# Mutations in a minibinder against a bacterial haloacid dehalogenase

The binder covers a long stretch of this bacterial haloacid dehalogenase, running from a helical patch near the N-terminus, past a cluster of charged loops, to a set of largely hydrophobic β-strands. Its 63 residues meet this surface through a first helix, a loop leading into a short strand, and a second helix followed by a tail. All structures and binding effects described here come from computation, not experiment.

Target sequence: MDTVLYDPYREALAAAIRAAAPGDVGRHRDPTCWPAFECGEIDEAEFVRRFFREGAEGVSFDIDAFNRVRRAEYRFLPGVREIVEALQGRALRFVASNYPVWVEELREAFALDALFEGVYSSHHLRVRKPAREFFDRLVSRIGVDAGDCLFVDDRAENCDAAAAVGMRAHVFDGAAGLRARLVGEGLLDA

Starting binder sequence: MRPYAELSPSEQFMADIDRLAYEMRNFLPIVPVPPGPPDTPKGAYLHQLLEDYRTGKIKGDRA

Modelled complex:
């Protein structure tokens, strides 16, 4: 479940990947390339080269198809944009994502700087959730204490990691649940 | 959910894609930071920080 934008990776991967037999994708994929790309350790060309293990046969990854589909399919999710807009002037609003350099094209395409005071990702921070360093570097970059933050993420392990550094946390369960939490925090009116 | 071995070849491919998409899926999670009462030292700081972002005196990280 996404929070602000729909993430079209199912559609983009289905368009980009060819496999000769069932199971070949899982058999030949290199699970390290995506985390490395998310943290800015490798560039897009290296991510593509490493997508499948060296010597793999009967699989391929078409980055141009992947990029065409993802760029066509990102969109705002209903309800969450309105919540972020309603927080204007009531809270500082940040994005804190595991996401590669592509976050900068999304920032421009969706005018995220009009919705958020800052957009941070694992690409900017050079570390990914749920590592403690992600949250430590985030609050250092923003200039706030962890205890001042409400961390909203759909993955319980990321919310648990935020709580371990002293943030409040909400496991995202849709716009209605988020609105109810923010009302309970005194940030939105009932 | 049916076991993977019982799926058709096209269903198995989409199951592989779904697993990979879940592993690669990333979100734009949000972090509200309420500034609190402006007449405390922390609140005064956080209200100034909000204003500095609003006027462009500071920016969030960029690549």
């Amino acid at each position: 479940m996404d929070t602000v934008l729909y993430d079209p990776y199912r559609e983009a991967l289905a368009a980009a990947i060819r496999a000769a037999a069932p199971g070949d994708v899982g058999r030949h994929r290199d699970p390290t390339c995506w985390p490395a790309f998310e943290c800015g350790e490798i560039d897009e060309a290296e991510f593509v080269r490493r997508f499948f293990r060296e010597g793999a046969e009967g699989v391929s990854f078409d980055i141009d198809a992947f990029n065409r589909v993802r760029r066509a399919e990102y969109r705002f999710l209903p309800g969450v944009r309105e919540i972020v807009e309603a927080l204007q002037g009531r809270a500082l609003r940040f994005v804190a994502s595991n996401y590669p350099v592509w976050v900068e094209e999304l920032r421009e395409a969706f005018a995220l700087d009009a919705l958020f005071e800052g957009v941070y990702s694992s690409h900017h921070l050079r570390v990914r959730k749920p590592a403690r360093e992600f949250f430590d570097r985030l609050v250092s970059r923003i200039g706030v204490d962890a205890g001042d933050c409400l961390f909203v993420d759909d993955r319980a392990e990321n919310c648990d990691a935020a709580a371990a550094v002293g943030m409040r946390a909400h496991v995202f369960d849709g716009a209605a649940g988020l609105r109810a939490r923010l009302v309970g925090e005194g940030l939105l009116d009932a | 959910m049916r076991p993977y071995a019982e799926l058709s070849p096209s269903e198995q491919f989409m199951a592989d894609i779904d697993r990979l998409a879940y592993e690669m899926r990333n979100f734009l999670p949000i972090v509200p930071v309420p500034p609190g009462p402006p007449d405390t030292p922390k609140g005064a700081y956080l209200h100034q920080l909000l204003e500095d972002y609003r006027t462009g005196k500071i920016k969030g990280d960029r690549a």

All mutations are in the binder. Each mutant is made from and compared with the working design, the best so far, which is initially the starting sequence.

1. Y22L with N26Y ranks about level with the working design. In the first helix, L22 keeps the backbone hydrogen bond to target R155 but gives up the tyrosine's packing there. In the loop, Y26 trades contact with target N98 for packing against L5, D7 and L106. The gains and losses may cancel, and neither mutation is kept.

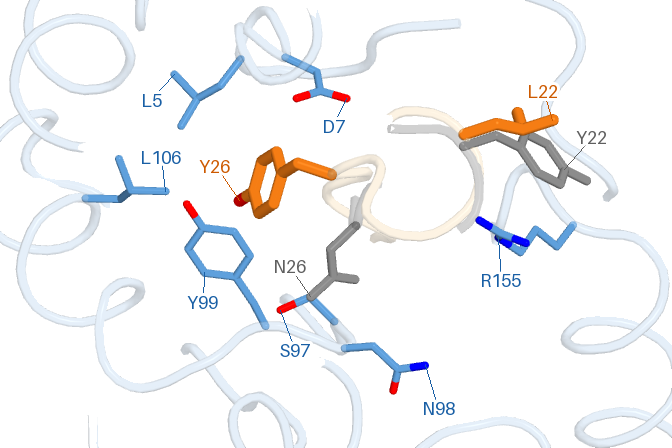
N26Y and Y22L near target D7, N98, Y99 and R155, with old side chains in gray, new ones in orange and target residues in blue. Each close-up shows one of several predicted models, with close polar atoms joined by dashes; only those that persist from model to model count as bonds in the text.

2. V31L with Y53R ranks worse and is dropped. On the strand, L31 keeps its backbone pairing with target F94 and reaches L138 and M167. In the second helix, R53 forms a salt bridge with target E117 but loses the tyrosine's contacts with L92, F94 and Y120, and sits near the like-charged R93. Replacing aromatic packing with a charge plausibly costs something, though the two mutations are not separated here.

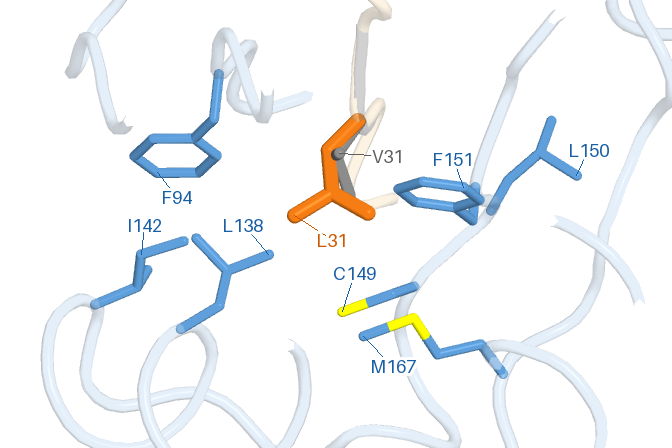
V31L among target F94, L138, C149, F151 and M167.

3. P29M with Y45N comes out behind in the prediction. Binder P29, just before the strand, makes a backbone hydrogen bond with target A96 and rests against S97 and D153, whereas M29 contacts only target T3. In the second helix, N45 loses the tyrosine's hydrogen bond to the backbone of target G143. Either loss could be responsible, and the working design stands.

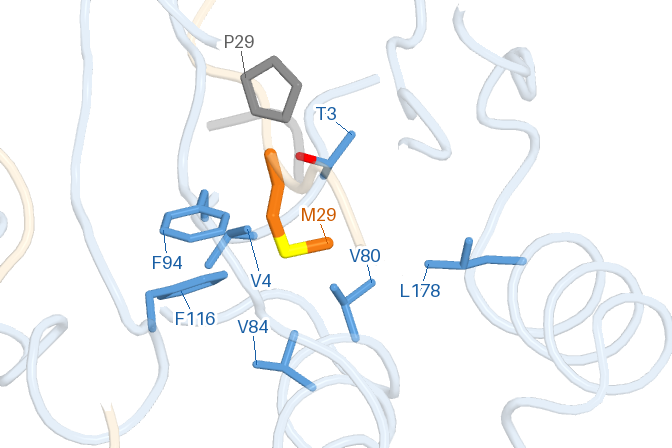
P29M with target T3, V4, F94 and F116.

4. L28F with K59A leaves the ranking essentially unchanged. In the loop, F28 retains the leucine's contacts with target T3, L5 and V95 and adds Y99 and L106. Binder position 59 only grazes target Y120 with either side chain. There appears to be room for a ring at position 28 without clear benefit, and the pair is not kept.

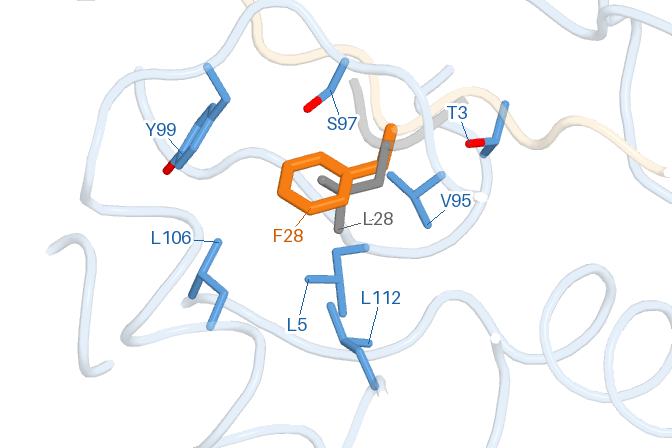
L28F beside target L5, V95, Y99 and L106.

5. F27P with Y53F ranks far worse and is discarded. The mutant cannot be placed reliably, so its contacts are unknown. Previously, loop residue F27 touched target M1, D2 and D154 and bonded through its backbone to S97, while binder Y53 hydrogen-bonded to target Y120. Proline restricts the backbone and lacks an amide hydrogen, and phenylalanine lacks tyrosine's hydroxyl, so either could contribute.

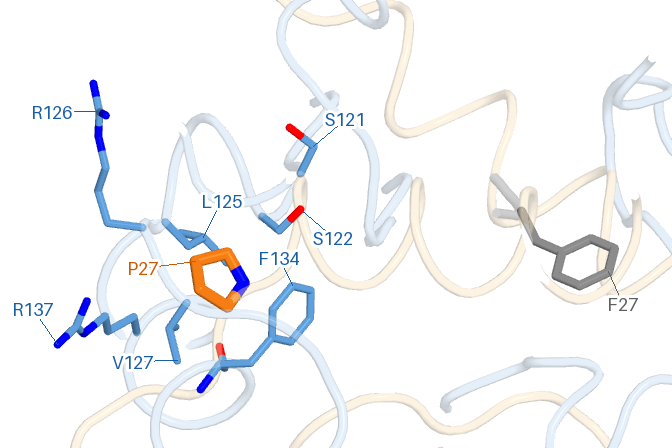
F27P laid onto the earlier design's pose, with target S121, S122, L125 and F134.

6. L28Q with P34D performs much like the working design in silico and is not retained. Binder Q28 keeps target T3 and V95 but exchanges L5 for S97. Just past the strand, D34 still touches target L187 and adds a backbone hydrogen bond with D148. Both loop positions seem to tolerate polar residues.

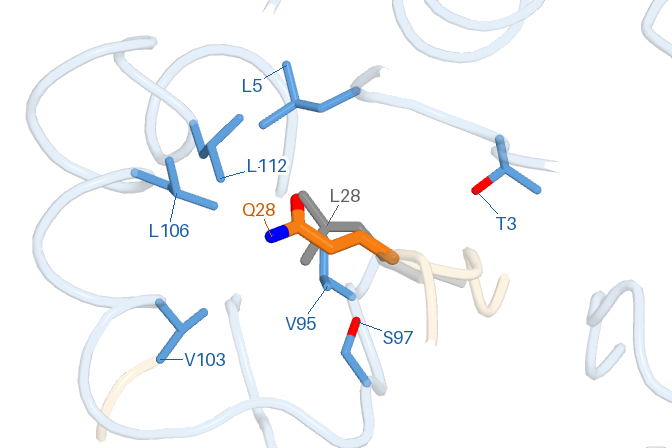
L28Q near target T3, L5, V95 and S97.

7. M24I with P29R ranks about the same. At the end of the first helix, I24 loses contact with target L13 and the backbone hydrogen bond to W34. Binder R29 forms salt bridges with target D153 and D154 and, unlike the methionine in mutant 3, preserves the backbone bond to A96. That bond may matter more than the side chain's identity. Neither mutation is carried forward.

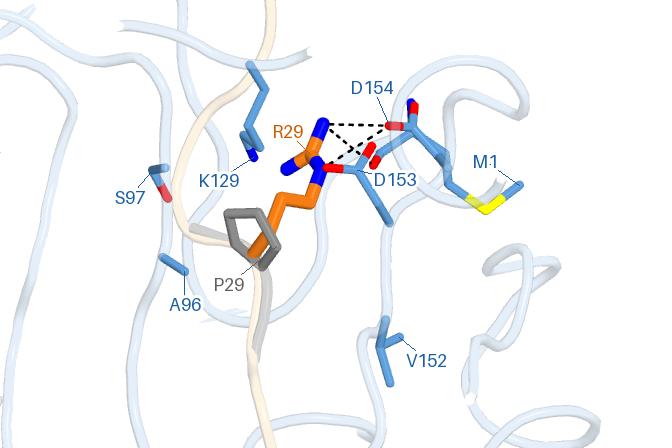
P29R with target M1, A96, D153 and D154.

8. I30Q with V31Y underperforms by a wide margin in silico and is dropped. No dependable model of the complex emerges. In the working design, these strand residues pair with the backbones of target V152 and F94, with I30 against target V84 and F116, and V31 against target C149 and F151. A polar amide and a bulky phenol probably suit these hydrophobic sites poorly, though their separate effects are unknown.

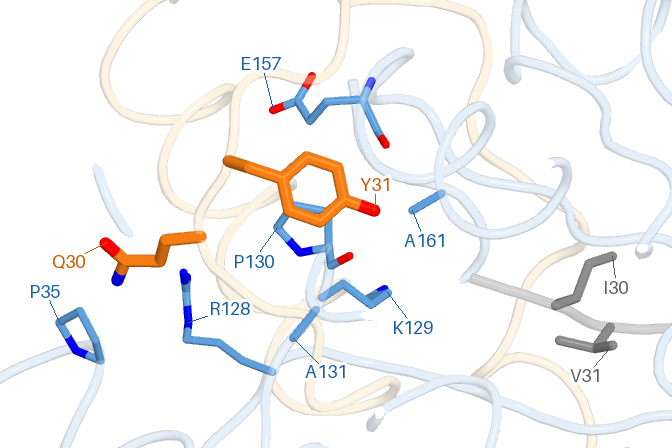
I30Q and V31Y laid onto the earlier design's pose, with target R128, K129, P130 and E157.

9. M14E with P34L comes out even in the prediction. In the first helix, E14 replaces packing against target R10 and A14 with a salt bridge to R10. Binder L34 adds contact with target R168 and a backbone bond with D148. Packing lost elsewhere, against target Y9, L13 and C149, may offset these additions. The working design is unchanged.

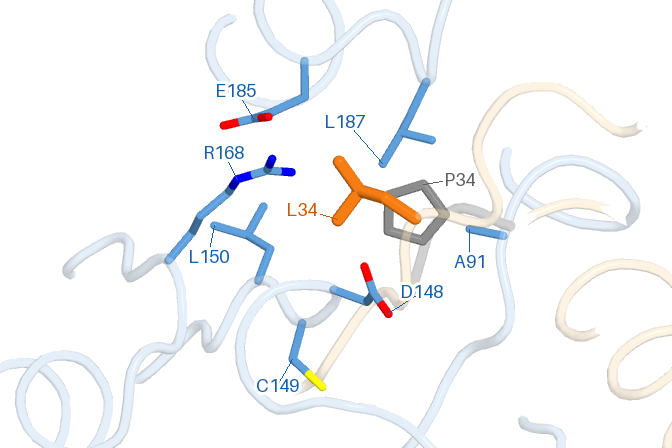
P34L beside target D148, R168 and L187.

10. N26D with P32L ranks far better, and this mutant becomes the working design. Loop residue 26 leaves target D7 and Y99, hydrogen-bonds to N98 and forms a salt bridge with K129, despite the nearby acids D153 and D154. On the strand, L32 keeps the proline's contacts with target L87 and L150 and adds R93 and L182. Charge pairing and fuller packing by a residue better suited to a strand are both plausible causes, and neither is isolated.

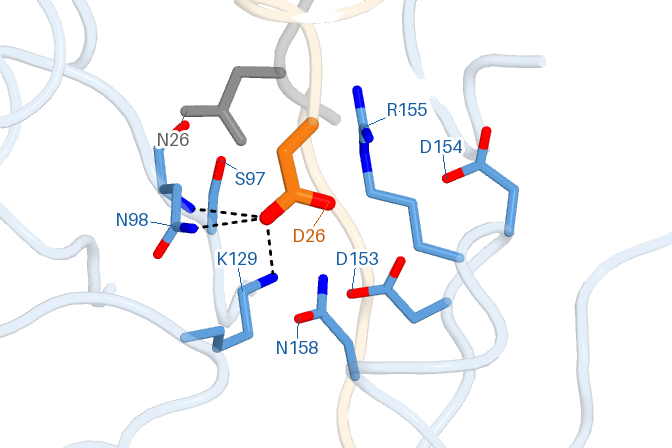
N26D among target N98, K129, D153 and D154.

11. P9L with V31L ranks alongside the new working design and is not kept. In the first helix, L9 settles against target P22, which the proline only brushed. Binder L31 again reaches target L138 and M167, while its neighbors lose packing against target V152 and L182. This tolerance of leucine points toward Y53R as the liability in mutant 2, although the background differs.

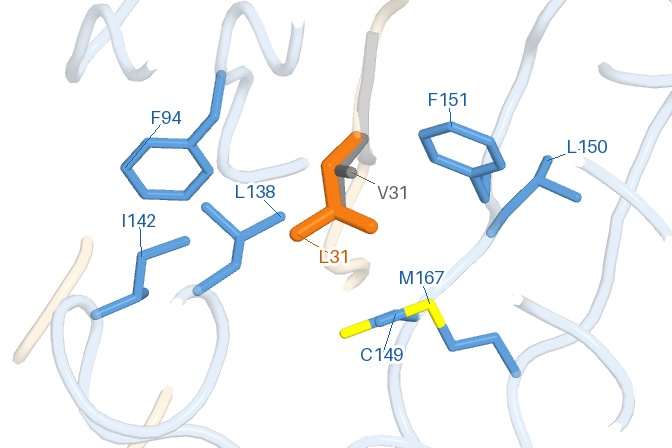
V31L with target F94, L138, F151 and M167.

12. A21N with P29N makes little difference to the ranking. In the first helix, N21 keeps target Y9 and adds a hydrogen bond to the backbone of R10. Binder N29 hydrogen-bonds to target T3 and D153 and retains the backbone bond with A96, again suggesting that the side chain can vary when this bond survives. Neither mutation is adopted.

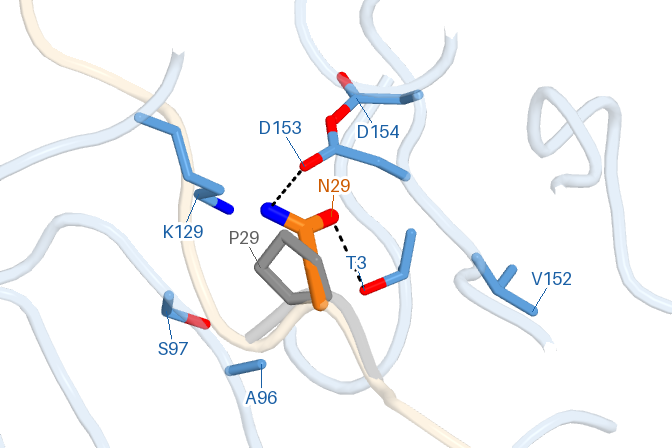
P29N near target T3, A96, S97 and D153.

13. F13M with V33I comes out neither ahead nor behind in the prediction and is set aside. Position 13, in the first helix, shifts from target I17 to target A19, A21 and P22. On the strand, I33 keeps its backbone pairing with target L92 and adds I142 and C149. Valine may already fill this site adequately.

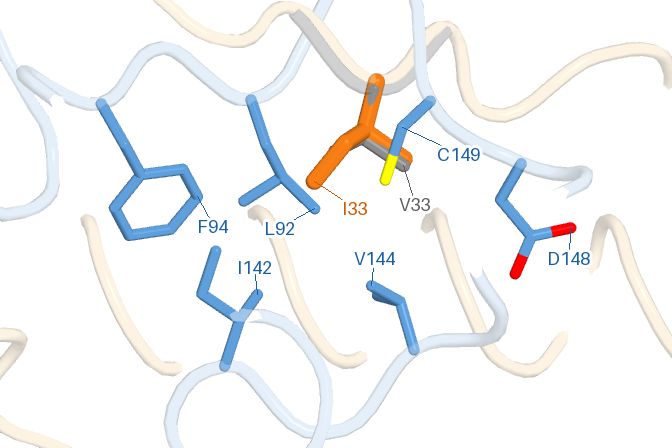
V33I among target L92, F94, I142 and C149.

14. I17E with A63W also ranks about level. In the first helix, binder I17 lies against target R10, L13, A14 and I17, of which the glutamate retains only A14. At the C-terminus, where alanine had no lasting contact, W63 meets target Y120, H124 and R141. A gain at the tail may mask a loss in the helix, and the pair is not kept.

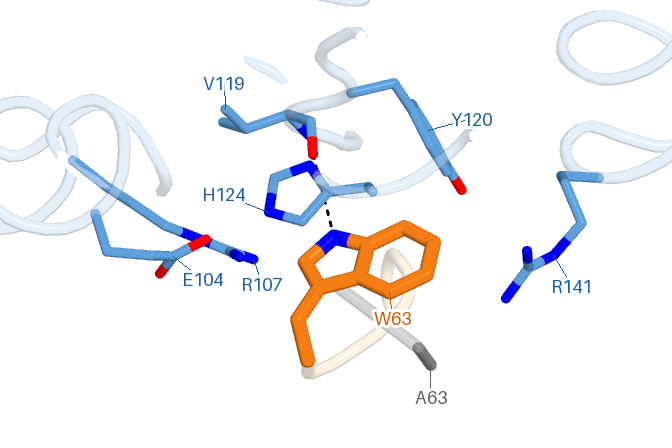
A63W with target Y120, H124 and R141, the old binder laid onto the new pose.

15. F27A with L50I outperforms the working design in silico, and both mutations are carried forward. In the design it replaces, F27 lies against target D2, L5, D7, Y74, Y99 and L106. Alanine gives up the last three but makes backbone hydrogen bonds with target D2, T3, V4, L5 and D7. In the second helix, I50 keeps target L92 and loses G89. The small side chain probably lets the loop pair with the target's N-terminal segment, though a contribution from L50I cannot be excluded.

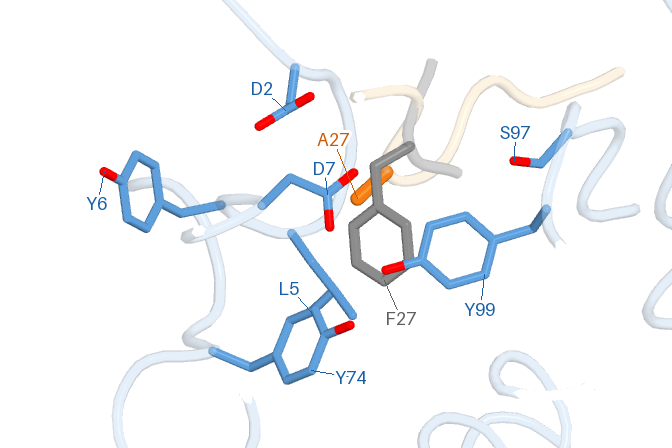
F27A beside target D2, L5, D7, Y74 and Y99.

16. M14I with A27Q ranks lower and is dropped. Binder Q27 loses the backbone pairing with target T3, V4 and L5, contacting M1, D2 and S97 instead. Binder I14 only skims target R10, where methionine lay against both R10 and A14. The result fits a preference for a small residue at position 27, but the lost helix packing may also count.

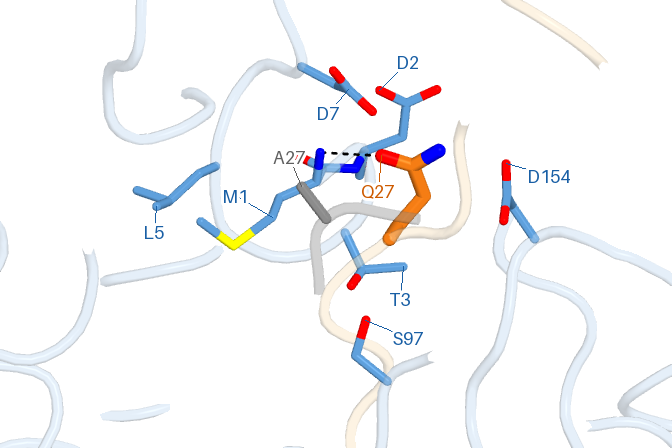
A27Q with target M1, D2, T3, L5 and S97.

The best design overall is mutant 15, which carries N26D, F27A, P32L and L50I. It ranks far better than the start, and its interface is predicted with confidence.

Final binder sequence: MRPYAELSPSEQFMADIDRLAYEMRDALPIVLVPPGPPDTPKGAYLHQLIEDYRTGKIKGDRA

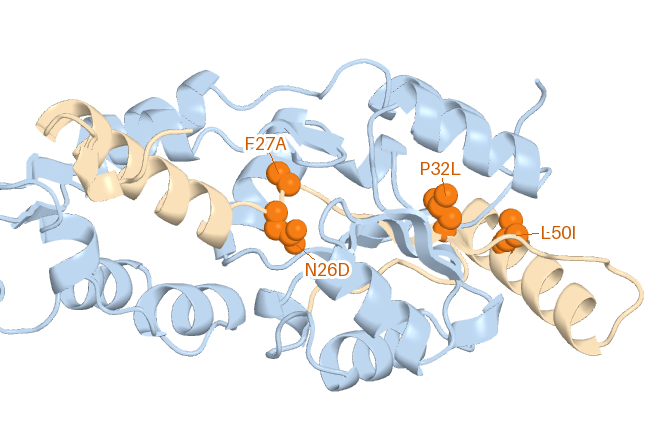
The final complex, with the target in pale blue, the binder in pale orange and the side chains that differ from the start as orange spheres.

The predictions favor a binder whose loop and strand, positions 26 to 33, hydrogen-bond extensively to the target's backbone. Because mutations came in pairs, individual preferences are inferences. The favored loop has aspartate at 26 facing target K129 and N98, alanine at 27 alongside target T3 to L5, and a residue at 29 that keeps the backbone bond to target A96. The favored strand is aliphatic: isoleucine at 30, valine or leucine at 31, leucine at 32, and valine or isoleucine at 33.

Around this core, the modelled interface uses hydrophobic residues at binder positions 13, 14, 17 and 24, acids at 18 and 23 for target R10 and R29, and an aromatic ring at 53 against target L92 and F94. Positions 28 and 34 appear permissive, and extra contacts alone do not reliably raise the ranking. The predictions argue against proline or a large side chain at 27, polar or bulky aromatic replacements at 30 and 31, and probably arginine at 53.